Biochemist: The target is ribosomal protein L16, part of the bacterial 50S subunit, from the Parcubacteria group.

Its sequence, possibly a single domain: MAFGSFGLKAEEALWVKSKQLEAARKAMTNYIQRGGKIWIRIFPDKPVTQKPPEVTMGAGKGDVAGYVFPVLPGRIIFEMDGVTKEVAKEALKRAAAKLPIRTKFVSR

The starting binder, a nanobody: QVQLQESGGGLVQAGGSLRLSCAASGNTISNFILGWYRQAPGKEREFVAGIFDDGTSYADSVKGRFTISRDNAKNTVYLQMNSLKPEDTAVYYCAAFPPYRRFAYWGQGTQVTVSS

The predicted pose of the binder on its target:
Amino acid sequence: MAFGSFGLKAEEALWVKSKQLEAARKAMTNYIQRGGKIWIRIFPDKPVTQKPPEVTMGAGKGDVAGYVFPVLPGRIIFEMDGVTKEVAKEALKRAAAKLPIRTKFVSR
Amino acid sequence: QVQLQESGGGLVQAGGSLRLSCAASGNTISNFILGWYRQAPGKEREFVAGIFDDGTSYADSVKGRFTISRDNAKNTVYLQMNSLKPEDTAVYYCAAFPPYRRFAYWGQGTQVTVSS
């Protein structure tokens, strides 16, 4: 961890989508509101395309379906400070519920 | 569609070394997250090492002993295993994670057995 006293660490390899990350961020901020500081340690900046269903009905080909970030086990996804450990653990647990990978709460 | 084939497993004495290879066919894997996993009998499959671009990650139990690498021209990922211990005995699997998918391609596995 580089910034906060608390963090959420990935325990699986997977590509994390920007929409998943935003959902996780919102879950944390809703829980802590203005009570602390959050750092986001991954930045989904790689575009991906999602092909239409196999039966193509004239839909556009190669449209950008979203953005992703490659997460390896051990990557810190979020850091948090300015709250108690108990508040951070619950907030990060709520963020973890929005992510498609196993994670671990870590503290300094 | 990607097919992965591991090779390089075998029997080795404790303290020895092995190099595993995982050749991919059907598509290039240069933009995938690539990894090695292992599973001992009666245990869950566990992460060993992963690589994307130049970034690598290792399980704590293998740090300093194992090195993941890849050769994009050969569409192949490697695991160099040094200072092997009996607890490293497992079937080793290669995995490739395509972008924007929740699944990975897996190889059939290669047995590594480390005798004391």

Where do they meet?

Structural biologist: On target strands carrying L14, W15, K17, K46, V48, V68 and P70, and loops carrying A13, L72, P73 and P100. The binder's I33 in CDR1, F52 in CDR2 and residues 97 to 99 in CDR3 gather around target W15. Numbering is sequential along each chain, not by an antibody scheme. Every structure and binding effect here is computed, not measured.

Biochemist: The first step pairs I33Y with T56L in the binder. If I ordered it, should I expect better or worse binding than the start?

Structural biologist: Worse; predicted binding drops. I33 rests against target L14, W15 and P70, and T56 grazes L72, but the variant cannot be placed reliably. Tyrosine may be too bulky there, though either swap could be responsible.

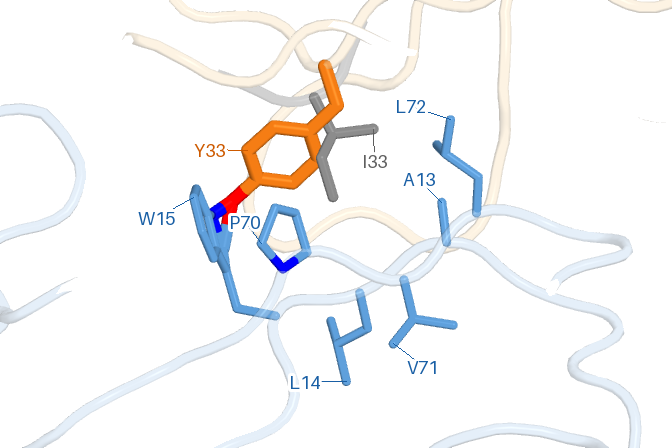
I33Y near target W15, P70 and L72, with the old side chain gray, the new one orange and target residues blue. Only one of the repeated predictions is pictured each time, with dashes for its possible hydrogen bonds; the discussion ignores those that don't recur across predictions.

Biochemist: Is F97L predicted to strengthen or weaken binding?

Structural biologist: Predicted to strengthen it, so this becomes the current lead. Leucine keeps the contact with target A13 and the backbone hydrogen bond to W15, and also packs against W15. That closer fit seems to outweigh binder I33 losing target L14.

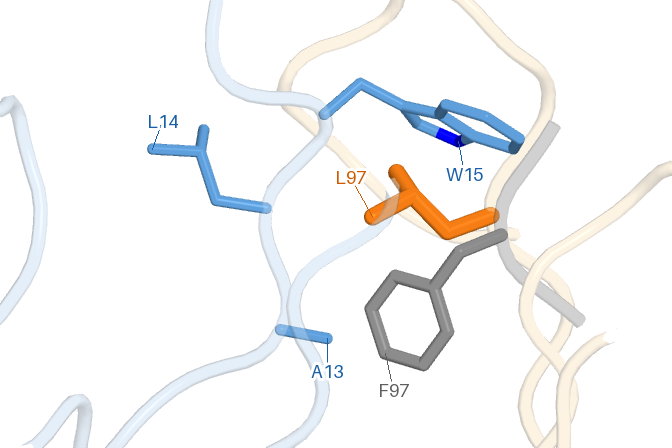
F97L beside target A13, L14 and W15.

Biochemist: What is the expected consequence of F32W with G55I?

Structural biologist: Improvement, and both swaps join the current lead. Before and after, binder position 32 only brushes target W15, and 55 only brushes target L72. Binder I33 gains packing against L72, which suggests an indirect benefit that I can't assign to either swap.

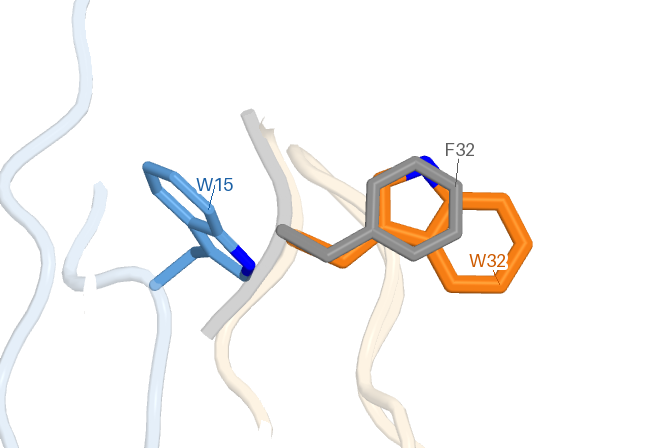
F32W beside target W15.

Biochemist: Which way does I33L with L97P shift affinity?

Structural biologist: Sharply downward, in the prediction. Binder residue 33 trades target P70 for A13 and L14. Proline at 97 keeps the hydrogen bond to target W15 but packs against L14 instead of A13 and W15, and binder P98 loses its own backbone bond to W15. The pair seems to disturb the fit around that tryptophan.

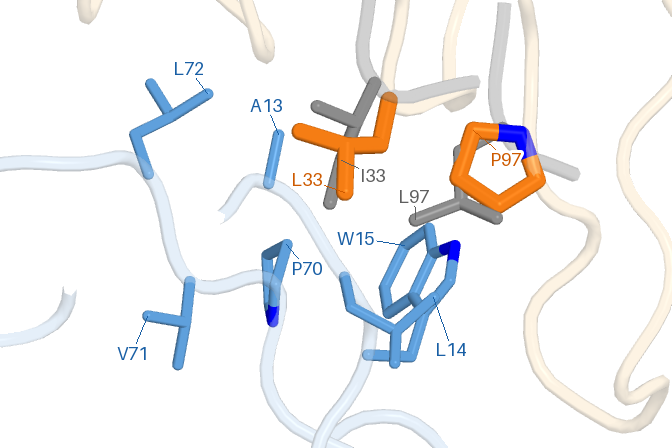
I33L and L97P among target A13, L14, W15, P70 and L72.

Biochemist: How would you characterise T56M with R102N?

Structural biologist: Unfavourable: modelled binding suffers. Either residue at binder position 56 hardly reaches target L72. R102, however, leans on target P100, while the shorter asparagine finds no lasting partner. That loss is a plausible cause, though the swaps aren't separated.

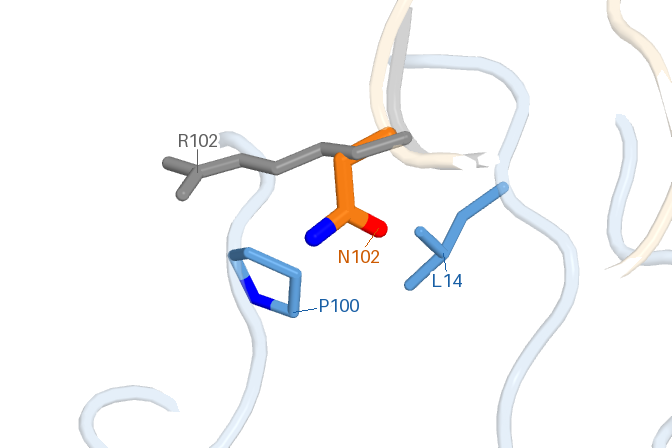
R102N with target L14 and P100.

Biochemist: Should I expect L97Y to boost binding?

Structural biologist: No, expect a decline. Tyrosine retains the backbone bond to target W15, but its packing moves from W15 to L14, and binder I33 exchanges target L72 for L14. This resembles the arrangement with phenylalanine, so a ring probably fits less well than leucine.

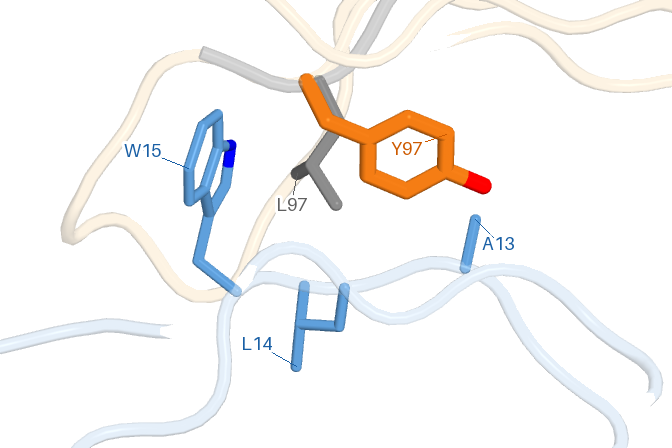
L97Y beside target A13, L14 and W15.

Biochemist: I'm considering ordering I51R. Is it better or worse than the current lead?

Structural biologist: Neither; predicted binding is about the same, and the swap isn't kept. Both side chains only skim target L72, which may be why the added charge matters so little.

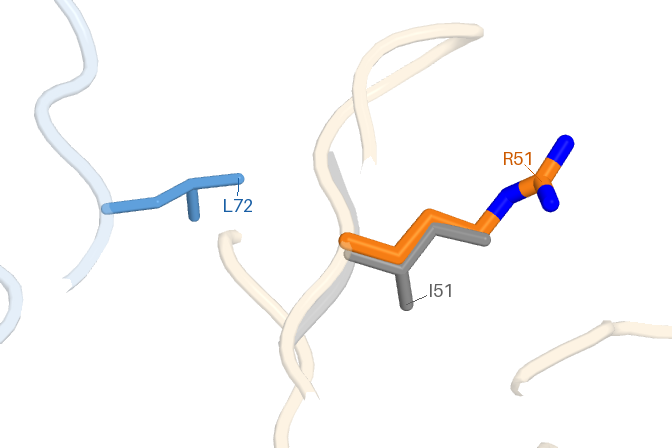
I51R near target L72.

Biochemist: Does S57L strengthen or weaken binding?

Structural biologist: It's predicted to weaken it greatly. Serine sits against target L72 and hydrogen-bonds to the backbone of P73, whereas the variant has no dependable binding position. Leucine is larger and lacks the hydroxyl, so it probably both crowds this loop and forfeits the bond.

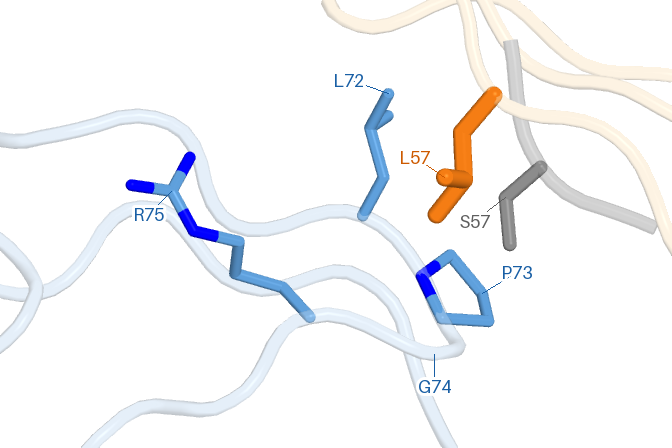
S57L beside target L72, P73, G74 and R75.

Biochemist: Give me a verdict on the predicted effect of Y100G.

Structural biologist: Improvement, and it enters the current lead. Tyrosine lies across target K17, V48 and V68, which glycine scarcely reaches, but binder P99 now gains contact with target K46. Removing the ring may let CDR3 settle more comfortably. A side chain can touch the target without helping.

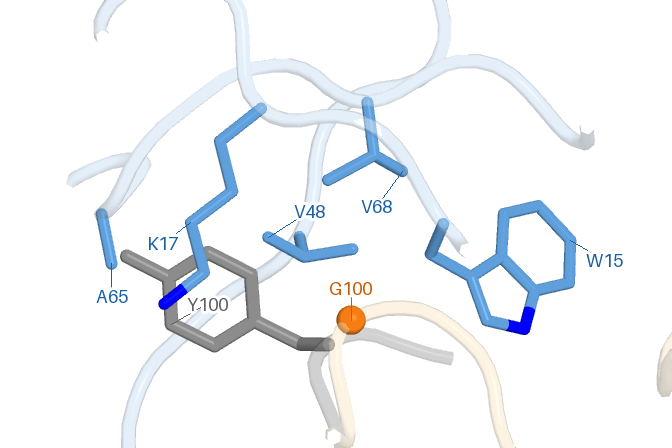
Y100G facing target W15, K17, V48 and V68.

Biochemist: In which direction does F52L move affinity?

Structural biologist: Downward; expect a large drop. Phenylalanine touches both target W15 and P70, while leucine reaches only P70. Being hydrophobic apparently isn't enough here without the reach to W15.

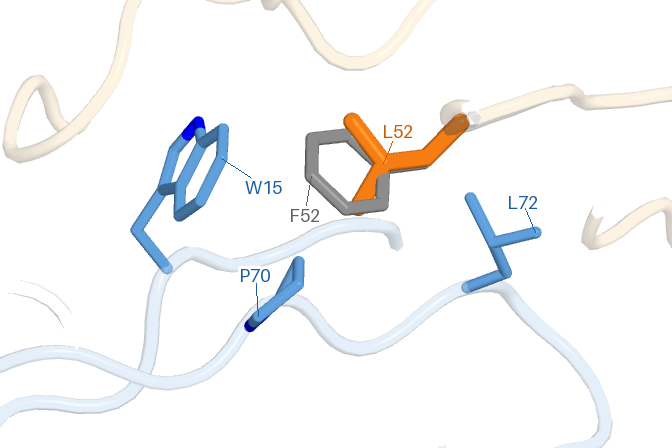
F52L with target W15, P70 and L72.

Biochemist: What is the effect of P99Y?

Structural biologist: Unfavourable: computed binding falls. Tyrosine keeps target W15 and exchanges K46 for K17, V48 and V68, but binder P98 loses its backbone hydrogen bond to W15. Proline's rigidity may help hold the loop in a useful shape.

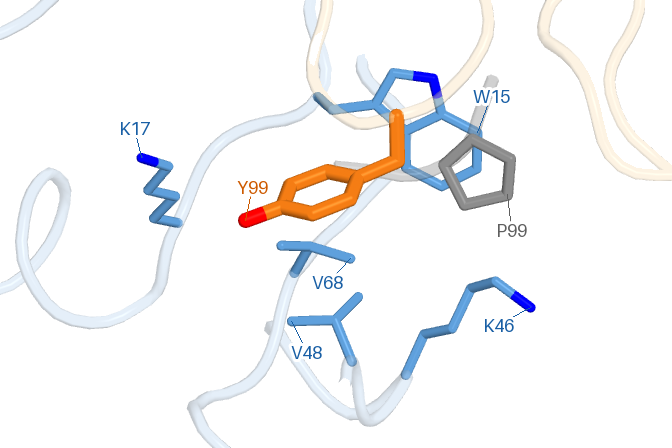
P99Y among target W15, K17, K46, V48 and V68.

Biochemist: Would S57L together with R102K give a boost?

Structural biologist: No, expect a steep decline. In the current lead, S57 holds target L72 and P73 and R102 meets target P100; the variant's placement is too uncertain to read contacts from. S57L alone already fares very badly, so this step says little about lysine.

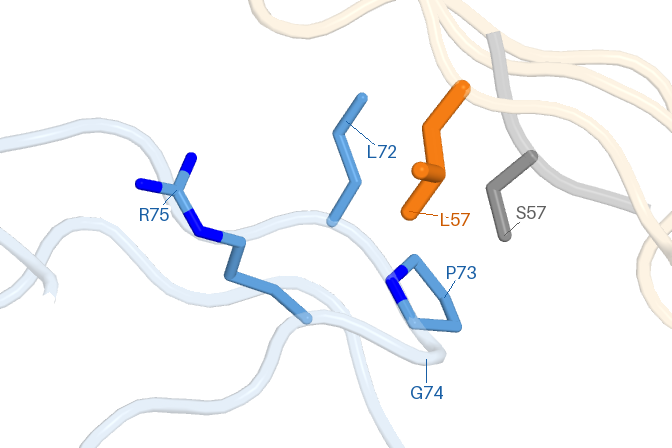
S57L near target L72, P73, G74 and R75.

Biochemist: Would G100M be a better or worse one to order than the current lead?

Structural biologist: Worse; predicted binding drops. Methionine presses on target K17 and V48, which glycine only grazes, and binder P99 loses target K46. This echoes tyrosine, suggesting that bulk against this patch has a cost.

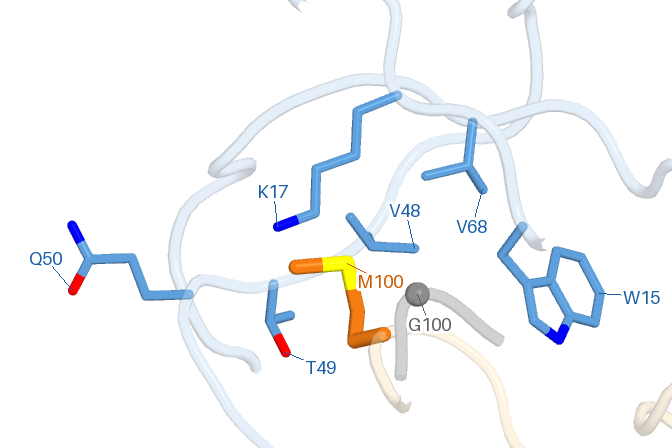
G100M facing target K17, V48 and V68.

Biochemist: Is I33W with R102Y predicted to strengthen or weaken binding?

Structural biologist: Predicted to weaken it severely. I33 nestles among target W15, P70 and L72, and R102 rests on target P100, but no trustworthy arrangement emerges for the variant. Tryptophan may overfill the space at 33, although R102Y could contribute.

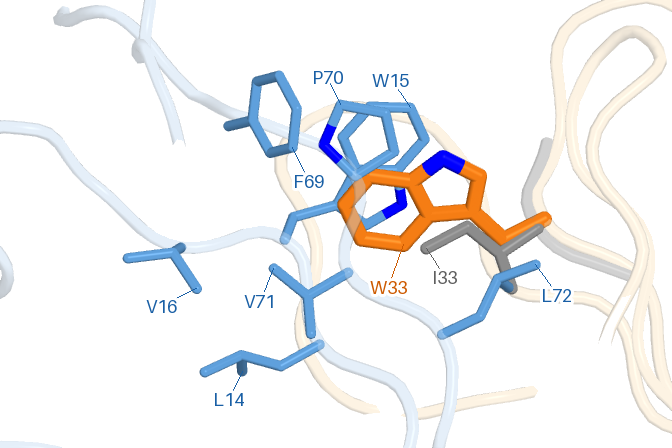
I33W, with the variant laid onto the earlier design's pose, among target L14, W15, P70 and L72.

Biochemist: What change is expected from S30I with D54T?

Structural biologist: None, so neither is kept. These binder positions make no consistent contact with the target before or after, which fits the result.

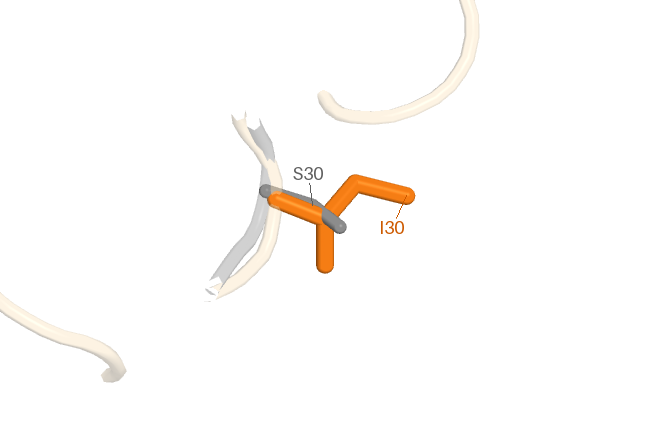
S30I, with no target residue close enough to be drawn.

Biochemist: Which way does L97H take affinity?

Structural biologist: Downward, as modelled. Histidine keeps target A13 and the backbone bond to W15 but, like the other aromatic residues here, doesn't pack against W15. Binder I33 also shifts from target L72 to L14, and binder R102 leaves target P100, so the effect seems to spread.

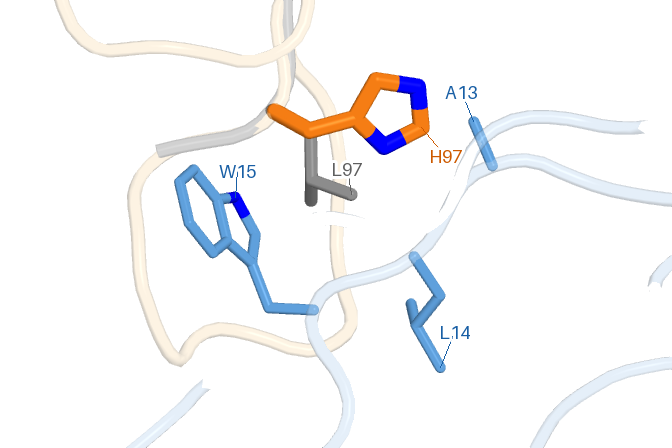
L97H beside target A13, L14 and W15.

Biochemist: How would you describe the effect of F52M?

Structural biologist: Neutral: predicted binding is about the same, and phenylalanine stays. Methionine preserves contact with target W15 and P70, though binder I33 loses target L72. Set beside leucine's result, this suggests that spanning W15 and P70 matters more than being aromatic.

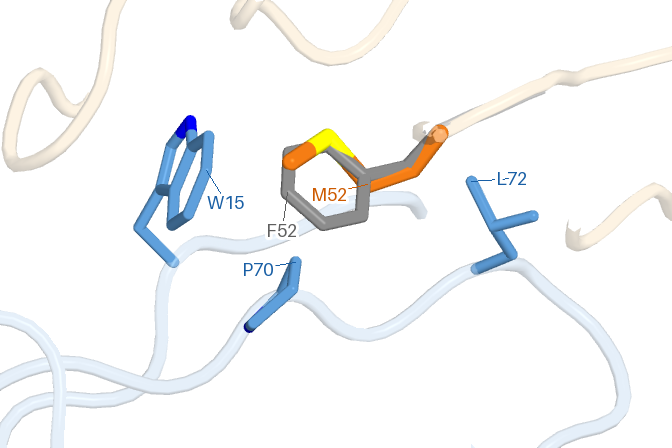
F52M with target W15, P70 and L72.

Biochemist: Should I expect a boost from G100R?

Structural biologist: No, expect no real change, so glycine remains. Arginine reaches different target residues, hydrogen-bonding to the T49 backbone and lying against Q50, while binder P99 loses target K46. The gains may offset the loss, a compensation that methionine and tyrosine lack.

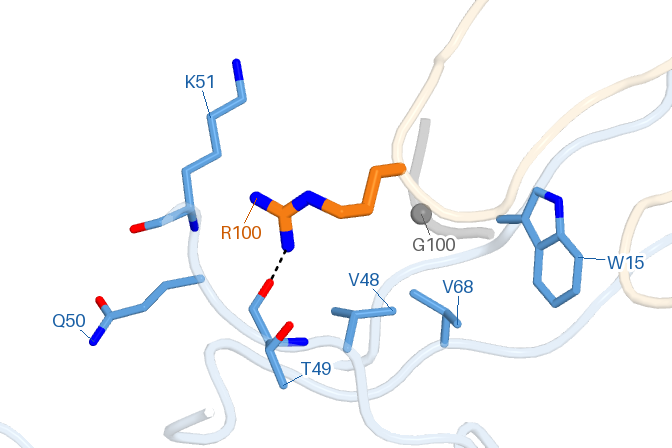
G100R near target V48, T49 and Q50.

Biochemist: And if I ordered P99D, would it bind better or worse than the current lead?

Structural biologist: Far worse, by the prediction. Aspartate still touches target W15 and turns proline's packing against K46 into a salt bridge, so the contacts don't explain the drop. Losing proline's constraint, or stripping water from a charge, might cost more than the bridge returns.

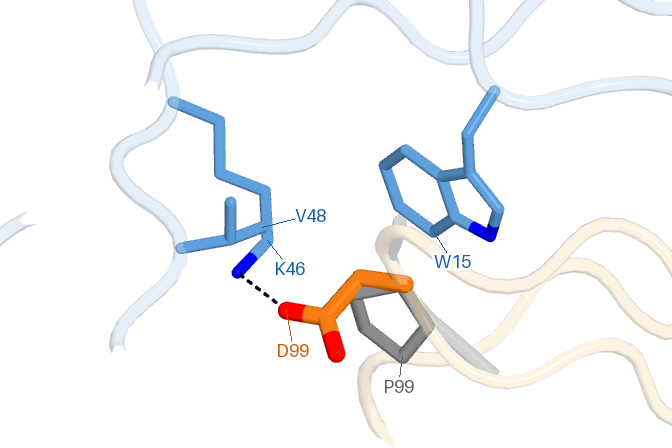
P99D beside target W15, K46 and V48.

Biochemist: Which design comes out best overall?

Structural biologist: The one carrying F32W, G55I, F97L and Y100G. It is predicted to bind far better than the start, with moderate confidence in the modelled interface.

Its sequence: QVQLQESGGGLVQAGGSLRLSCAASGNTISNWILGWYRQAPGKEREFVAGIFDDITSYADSVKGRFTISRDNAKNTVYLQMNSLKPEDTAVYYCAALPPGRRFAYWGQGTQVTVSS

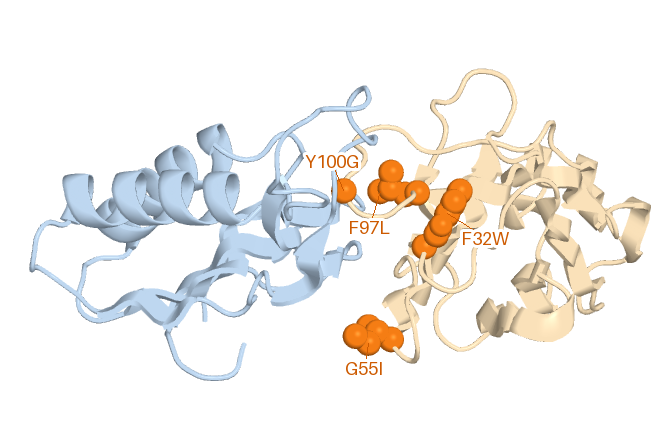
The whole final complex, with the target pale blue, the binder pale orange and the side chains that differ from the start as orange spheres.

Biochemist: So what does this target want from a binder?

Structural biologist: The predictions favour a close, mostly hydrophobic fit around target W15, P70 and L72. On the binder, that means leucine at 97, phenylalanine or methionine at 52, and proline at 99, with the backbones of 97 and 98 hydrogen-bonded to W15. They also favour a small serine at 57 to bond with the target's P73 backbone, and glycine at 100, where arginine is tolerated. Binder I33 and R102 look worth keeping, as do W32 and I55, the latter resting on target L72 in the final model, but the evidence for these comes only from paired swaps.

The predictions argue against aromatic rings at binder position 97 and probably 33, leucine at 52 or 57, tyrosine or aspartate at 99, and bulk at 100 that presses on target K17 and V48. Extra contacts, even a salt bridge, appear to count for less than preserving the fit around target W15.